# Side-chain edits in a minibinder against an actinomycete acyl carrier protein

The site on this acyl carrier protein from Actinomycetes poses a mixed chemical problem. Its helices expose leucines and isoleucines among serines and mostly acidic side chains, so a partner must cover nonpolar surface while accommodating the polar groups around it.

Target sequence: MSTTETVASTIKAHILAEFLPGTPSEELDNSYDLIDNGVVDSLGLLRLISWVEQRFHVPLDEVELSPDDFRSIDAIGHFVEASTRS

Starting binder, 93 residues: SNSNESERVLKIAIGIAIEVLAELIFKATDRGDPIEKIENYAAQAKGLIDMLKGDPIPEEIIKKLEDGVKKYSDKPKVAEILKELIRLAKANN

Structure prediction before any mutation:
Amino acid sequence: MSTTETVASTIKAHILAEFLPGTPSEELDNSYDLIDNGVVDSLGLLRLISWVEQRFHVPLDEVELSPDDFRSIDAIGHFVEASTRS
Amino acid sequence: SNSNESERVLKIAIGIAIEVLAELIFKATDRGDPIEKIENYAAQAKGLIDMLKGDPIPEEIIKKLEDGVKKYSDKPKVAEILKELIRLAKANN
């Protein structure tokens, strides 16, 4: 198992399971804007941010968050890696 | 681990979600999307502001909405929607 693949692949698996059940993973590009395309609505965003905090132990009260951090699988992965490696 | 930590995380998430909805309103306005779409985003934002009643809405969110009122002064329906969100957010503060 590649170490760099586990963060993005973990996030992708969660997104597919919770927001896009039945969608094959190859049909979801990691750069796809989940918010603009309606995959993640406002309640979904609350759940996604909370899940990211719990799953990866992101110190949300200590990091700078922006809406862009949660727009795509890749954006979330980069945010998690930046937030947990400092 | 405790209920206070979970509540703090939820409040942070709600704040970000309000900010995202403001940006969606701006993008929909710039694209010329139907007003019903902008009204839907605004309704979601109002619900999130209400979930934070008793807690202040971050000032940078209020400033973002105020900047939107100025930017969309030529679109009265959008400007009024944003003014309503500002009024509700300031009532929390």

All structures and binding changes described here come from computation, with no laboratory measurement. Each candidate is made from, and compared with, the template, meaning the best binder so far. Initially, the binder's first helix lies across target Ile35, Leu45, Leu46, Ile49, Leu60, Leu65 and Pro67, while its second helix meets target Ser42 and Leu46.

## Candidate 1

Ala17→Leu is predicted to diminish binding sharply. The alanine only grazes target Ser42, Leu45 and Leu46, and the variant cannot be placed reliably. The apparent gap is probably too shallow for leucine.

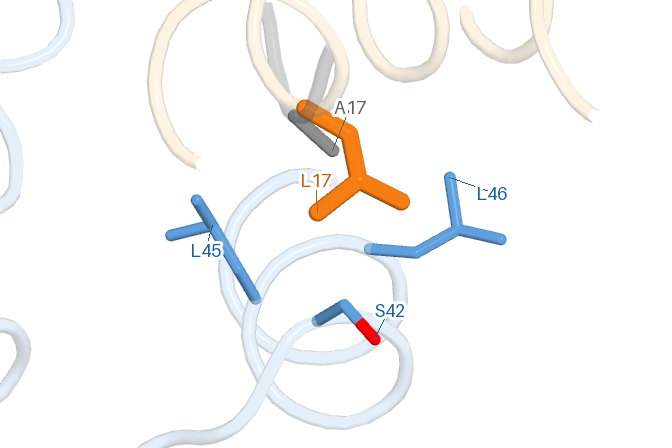
Ala17→Leu beside target Ser42, Leu45 and Leu46, with the old side chain gray, the new one orange and target residues blue. Throughout, dashed lines are the polar contacts of just the one model drawn; the discussion ignores those that don't recur across predictions.

## Candidate 2

Lys27→Trp/Gln44→Leu underperforms in silico, and its binding mode is uncertain. Tryptophan removes a positive charge near target Arg71, but leucine cannot reproduce glutamine's hydrogen bond to target Ser42. Either edit could be responsible.

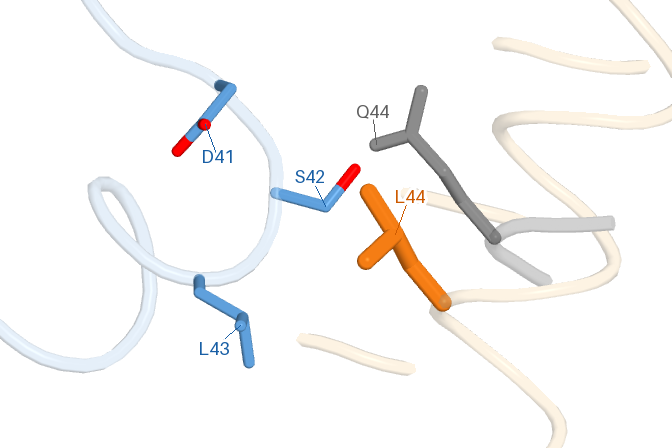
Gln44→Leu near target Asp41, Ser42 and Leu43.

## Candidate 3

With Ile14→Tyr/Ile16→Trp, the binder is predicted to bind worse. Its Ile14 rests on target Leu46, and its Ile16 on target Ile49 and Leu65. No dependable arrangement emerges with the aromatic rings, which may be too bulky here.

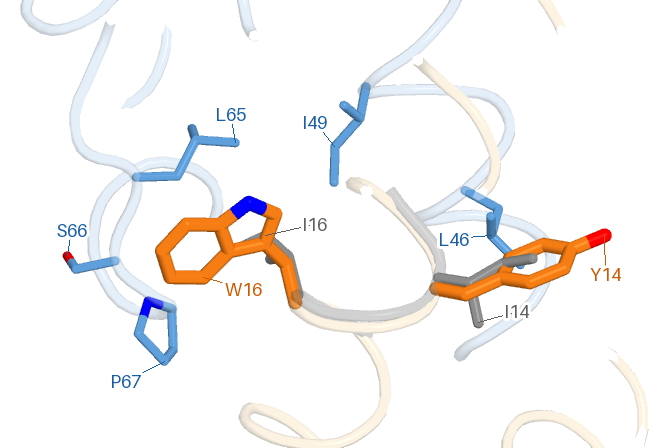
Ile14→Tyr/Ile16→Trp with target Leu46, Ile49, Leu65 and Pro67.

## Candidate 4

Glu19→Ile/Leu48→Asn is predicted to destabilize the complex severely, leaving the binder's position unresolved. In the template, Glu19 lies against target Pro67 and Leu48 skims target Ser42 and Leu46. Asparagine may weaken the nonpolar packing of the second helix, though its effect is not isolated.

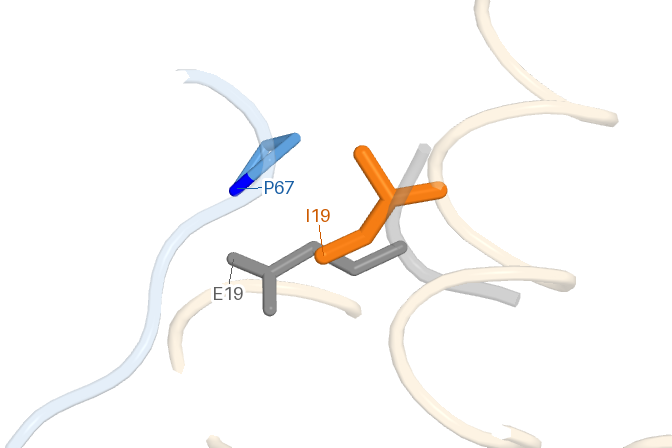
Glu19→Ile next to target Pro67.

## Candidate 5

Val20→Trp/Leu21→His performs about as well as the template in silico and is not kept. Tryptophan retains valine's contacts with target Ile35, Leu45 and Pro67 and reaches Arg71, while histidine sits closer against target Ser42 than leucine does. There appears to be room here, but the added contact brings no net predicted benefit.

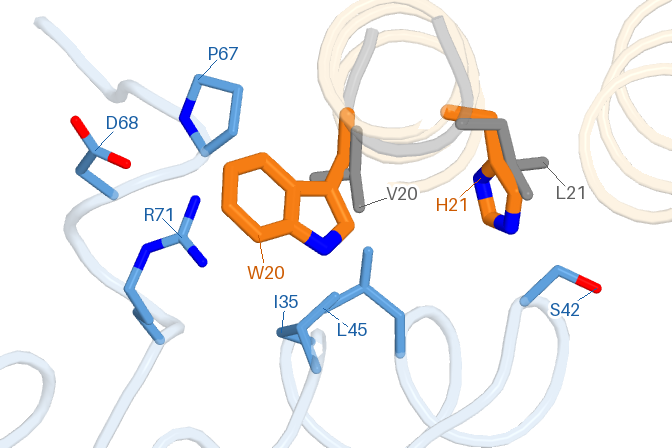
Val20→Trp/Leu21→His with target Ile35, Ser42, Leu45, Pro67 and Arg71.

## Candidate 6

Ala17→Tyr/Leu48→Lys is predicted to bind worse and gives no trustworthy geometry. Both original residues lightly touch target Ser42 and Leu46. Tyrosine plausibly crowds this spot, and lysine may bring an unpaired charge to it.

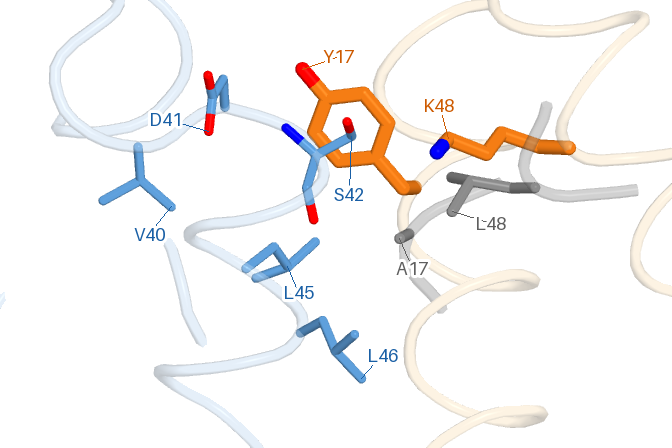
Ala17→Tyr/Leu48→Lys near target Ser42, Leu45 and Leu46.

## Candidate 7

Arg8→Tyr/Lys27→Arg underperforms in silico, with no well-defined complex. Tyrosine cannot form Arg8's salt bridge to target Asp61, and the new arginine keeps a positive charge at a position near target Arg71. Losing the ion pair is a reasonable but unproven cause.

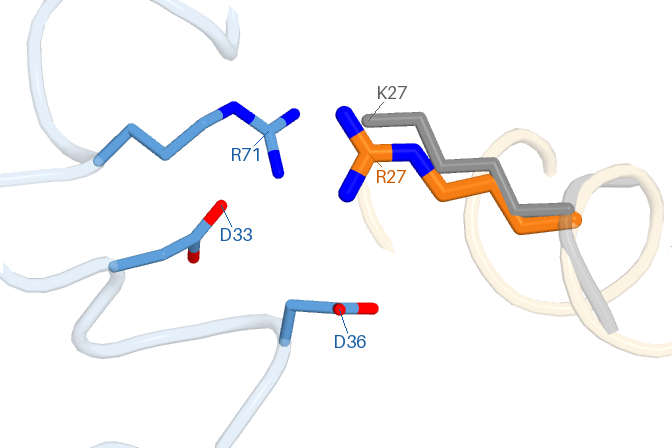
Lys27→Arg near target Asp33, Asp36 and Arg71.

## Candidate 8

Gln44→Arg is predicted to diminish binding. Glutamine packs against target Ser42 and hydrogen-bonds to it, whereas the arginine variant has no clear placement. Despite the acidic target Asp41 nearby, a long cation seems a poor partner for this serine.

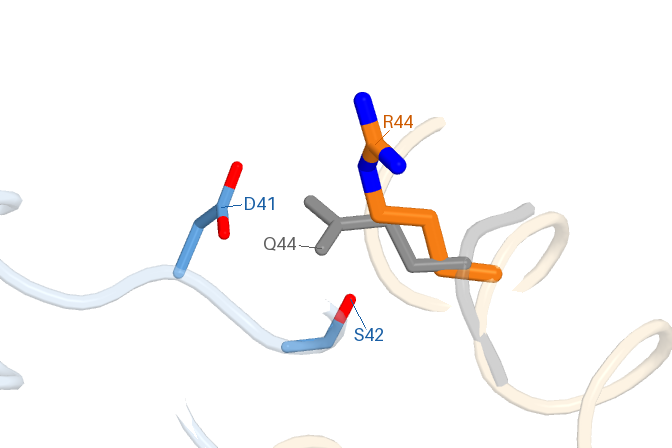
Gln44→Arg beside target Asp41 and Ser42.

## Candidate 9

Ala13→Gly/Gln44→Arg is predicted to destabilize the complex, again without a reliable geometry. Glycine removes the methyl group that meets target Leu46 and Ile49, and tends to loosen helices. Since the arginine edit underperforms alone, glycine's share is unknown.

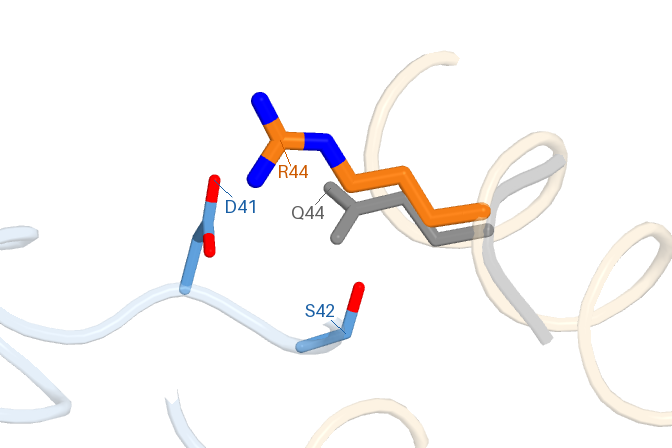
Gln44→Arg, one of this candidate's two edits, beside target Asp41 and Ser42.

## Candidate 10

Val9→Tyr/Ala17→Lys underperforms badly in silico, and its contacts cannot be assigned. Valine packs against target Glu53 in the template. Lysine, like leucine and tyrosine before it, probably overfills the space that Ala17 occupies beside target Leu45 and Leu46, although the edit at position 9 may also contribute.

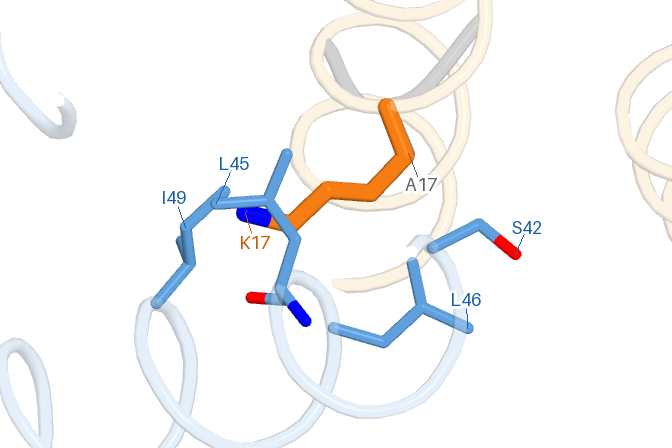
Ala17→Lys, laid onto the template's pose, with target Ser42, Leu45, Leu46 and Ile49.

## Candidate 11

Ile18→Leu/Ser73→Gly is predicted to boost binding and becomes the template. Neither position, in the first helix and a loop respectively, holds a persistent target contact before or after. Contacts do not explain the gain, which might arise within the binder's own fold.

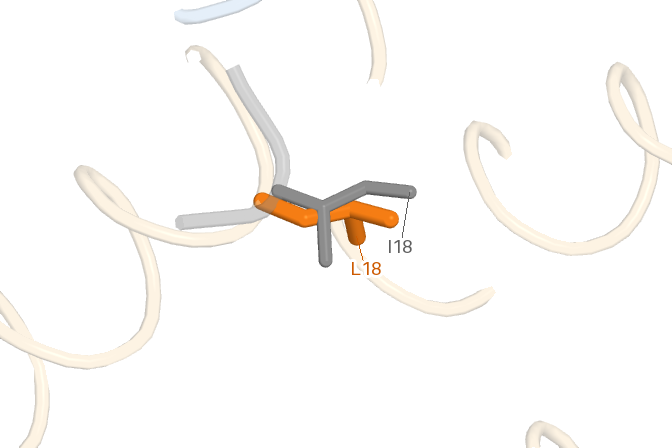
Ile18→Leu, with no target residue close enough to be drawn.

## Candidate 12

Gln44→Glu outperforms the template by a wide margin in silico and is carried forward. Glutamine hydrogen-bonds to both the side chain and backbone of target Ser42; glutamate keeps the side-chain bond and the packing. No added contact accounts for the gain, but a carboxylate is a strong hydrogen-bond acceptor and may suit this serine better than an amide, leucine or arginine does.

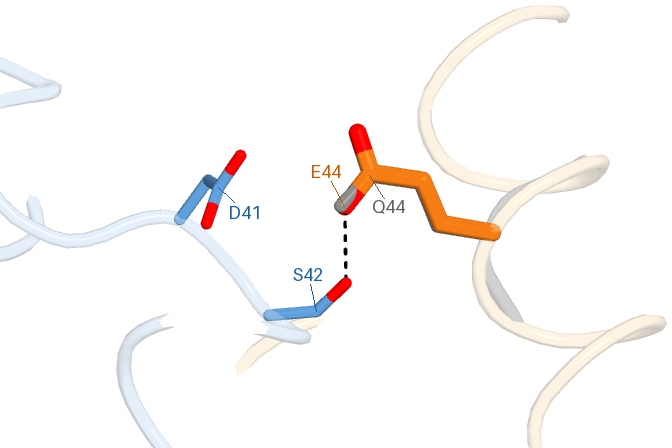
Gln44→Glu beside target Asp41 and Ser42.

## Candidate 13

With Leu21→Ser, the design is predicted to bind worse. Leucine now packs against target Ser42, which the shorter side chain scarcely reaches. Binder Glu44 gains a hydrogen bond to that residue's backbone but also approaches the like-charged target Asp41. Together with the earlier histidine variant, this suggests that position 21 needs some bulk.

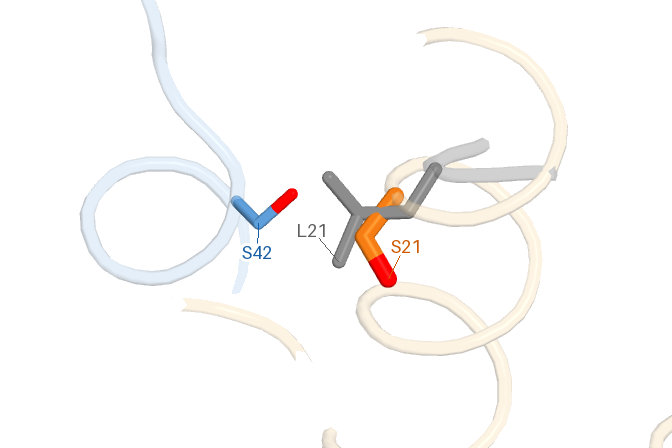
Leu21→Ser next to target Ser42.

## Candidate 14

Arg8→His/Lys27→Tyr is predicted to destabilize the complex markedly. In the current template, Arg8 forms a salt bridge with target Asp61, and Lys27 another with target Asp36. Histidine merely rests on the first aspartate, and tyrosine brushes the second. Losing both ion pairs probably outweighs any relief of repulsion from target Arg71.

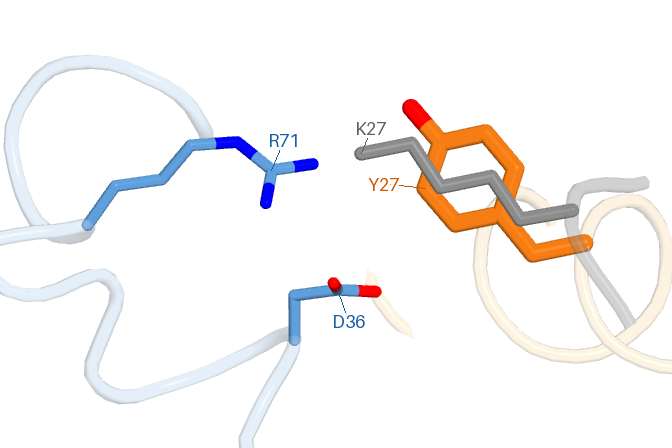
Lys27→Tyr with target Asp36 and Arg71.

## Candidate 15

Glu5→Pro leaves predicted binding essentially unchanged, and the template stands. Proline removes a negative charge near target Glu53 and makes no lasting contact of its own. This peripheral repulsion seems to matter little.

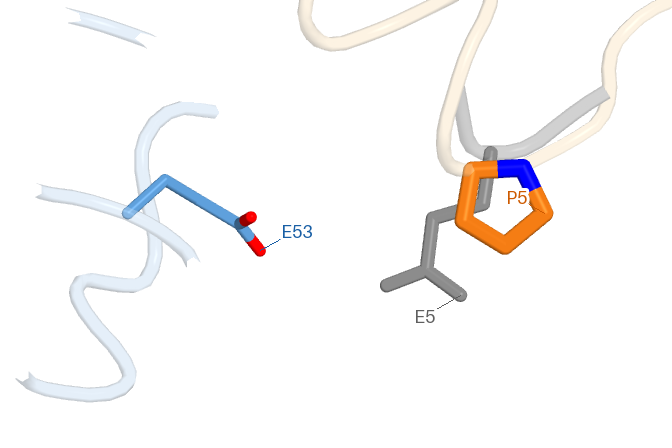
Glu5→Pro near target Glu53.

## Candidate 16

Gly15→Asn/Leu65→Tyr is predicted to bind better and is adopted as the template. These binder positions, in the first and third helices, lack steady target contacts in either form. Replacing a helical glycine may stiffen the binding helix, but the contacts offer no explanation and neither edit is tested alone.

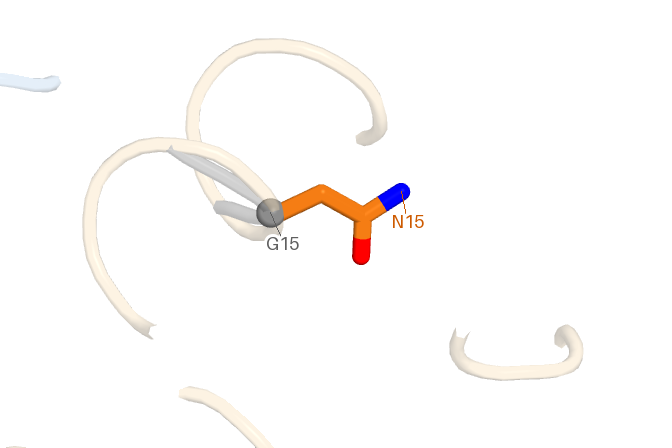
Gly15→Asn, with no target residue within drawing range.

## Candidate 17

Glu19→Arg/Met51→Lys underperforms in silico. Arginine keeps the contact with target Pro67 and adds a hydrogen bond to the backbone of target Leu65. Lysine, however, only skirts target Leu43 and Leu46, whereas methionine packs against Leu46. The lost nonpolar cover may cost more than the new bond returns.

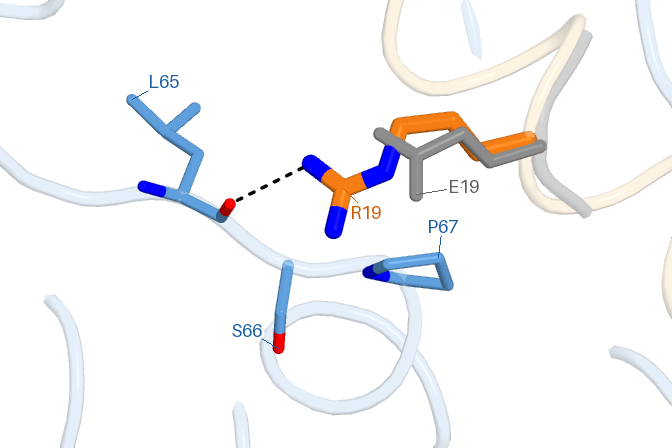
Glu19→Arg with target Leu65, Ser66 and Pro67.

## Candidate 18

Ile14→Met/Lys27→Gly is predicted to diminish binding. Methionine preserves the contact with target Leu46, which binder Leu10 joins and binder Met51 leaves. Glycine gives up lysine's packing and salt bridge with target Asp36. That loss is a likely cause, though the rearranged packing may contribute.

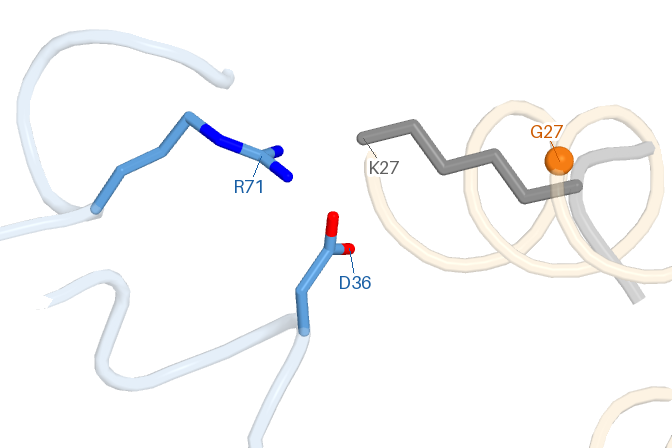
Lys27→Gly near target Asp36 and Arg71.

## Final design and the preferences of the site

Candidate 16 is the best design overall, carrying Gly15→Asn/Ile18→Leu/Gln44→Glu/Leu65→Tyr/Ser73→Gly. Its interface is modelled with confidence, and it is predicted to bind far better than the starting binder.

Final sequence: SNSNESERVLKIAINIALEVLAELIFKATDRGDPIEKIENYAAEAKGLIDMLKGDPIPEEIIKKYEDGVKKYGDKPKVAEILKELIRLAKANN

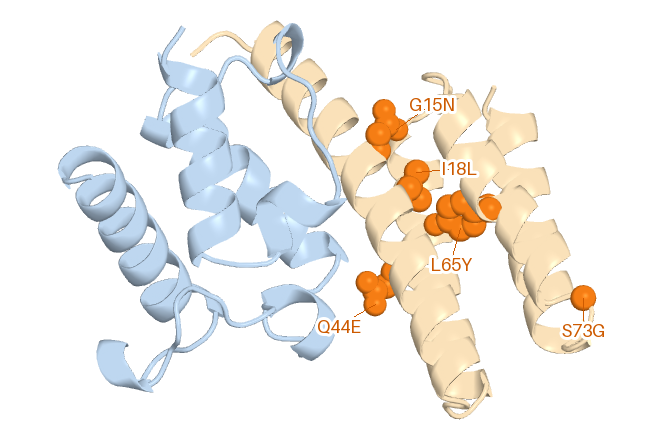
The final complex, with the target pale blue, the binder pale orange and side chains that differ from the start as orange spheres.

The predictions favor a closely fitted aliphatic face on the binder's first helix. Val9 and Ile12 cover target Leu60, Ala13 and Ile16 meet target Ile49, and Val20 and Leu24 cover target Ile35. Binder Ile14, Leu48 and Met51 surround target Leu46, and position 17 fares best as a small alanine.

Among polar contacts, the clearest predicted preference is for glutamate at binder position 44, hydrogen-bonded to target Ser42, with a sizeable residue such as Leu21 alongside. Binder Arg8 and Lys27 pair with target Asp61 and Asp36, and binder Glu23 with target Arg71; the case for keeping the first two rests on combined edits. Positions outside the interface also merit attention.

The predictions disfavor larger residues at binder position 17, serine at 21 and arginine at 44. Less certainly, they argue against aromatic rings at 14 and 16, polar replacements at 48 and 51, and removing the salt bridges to the target's aspartates.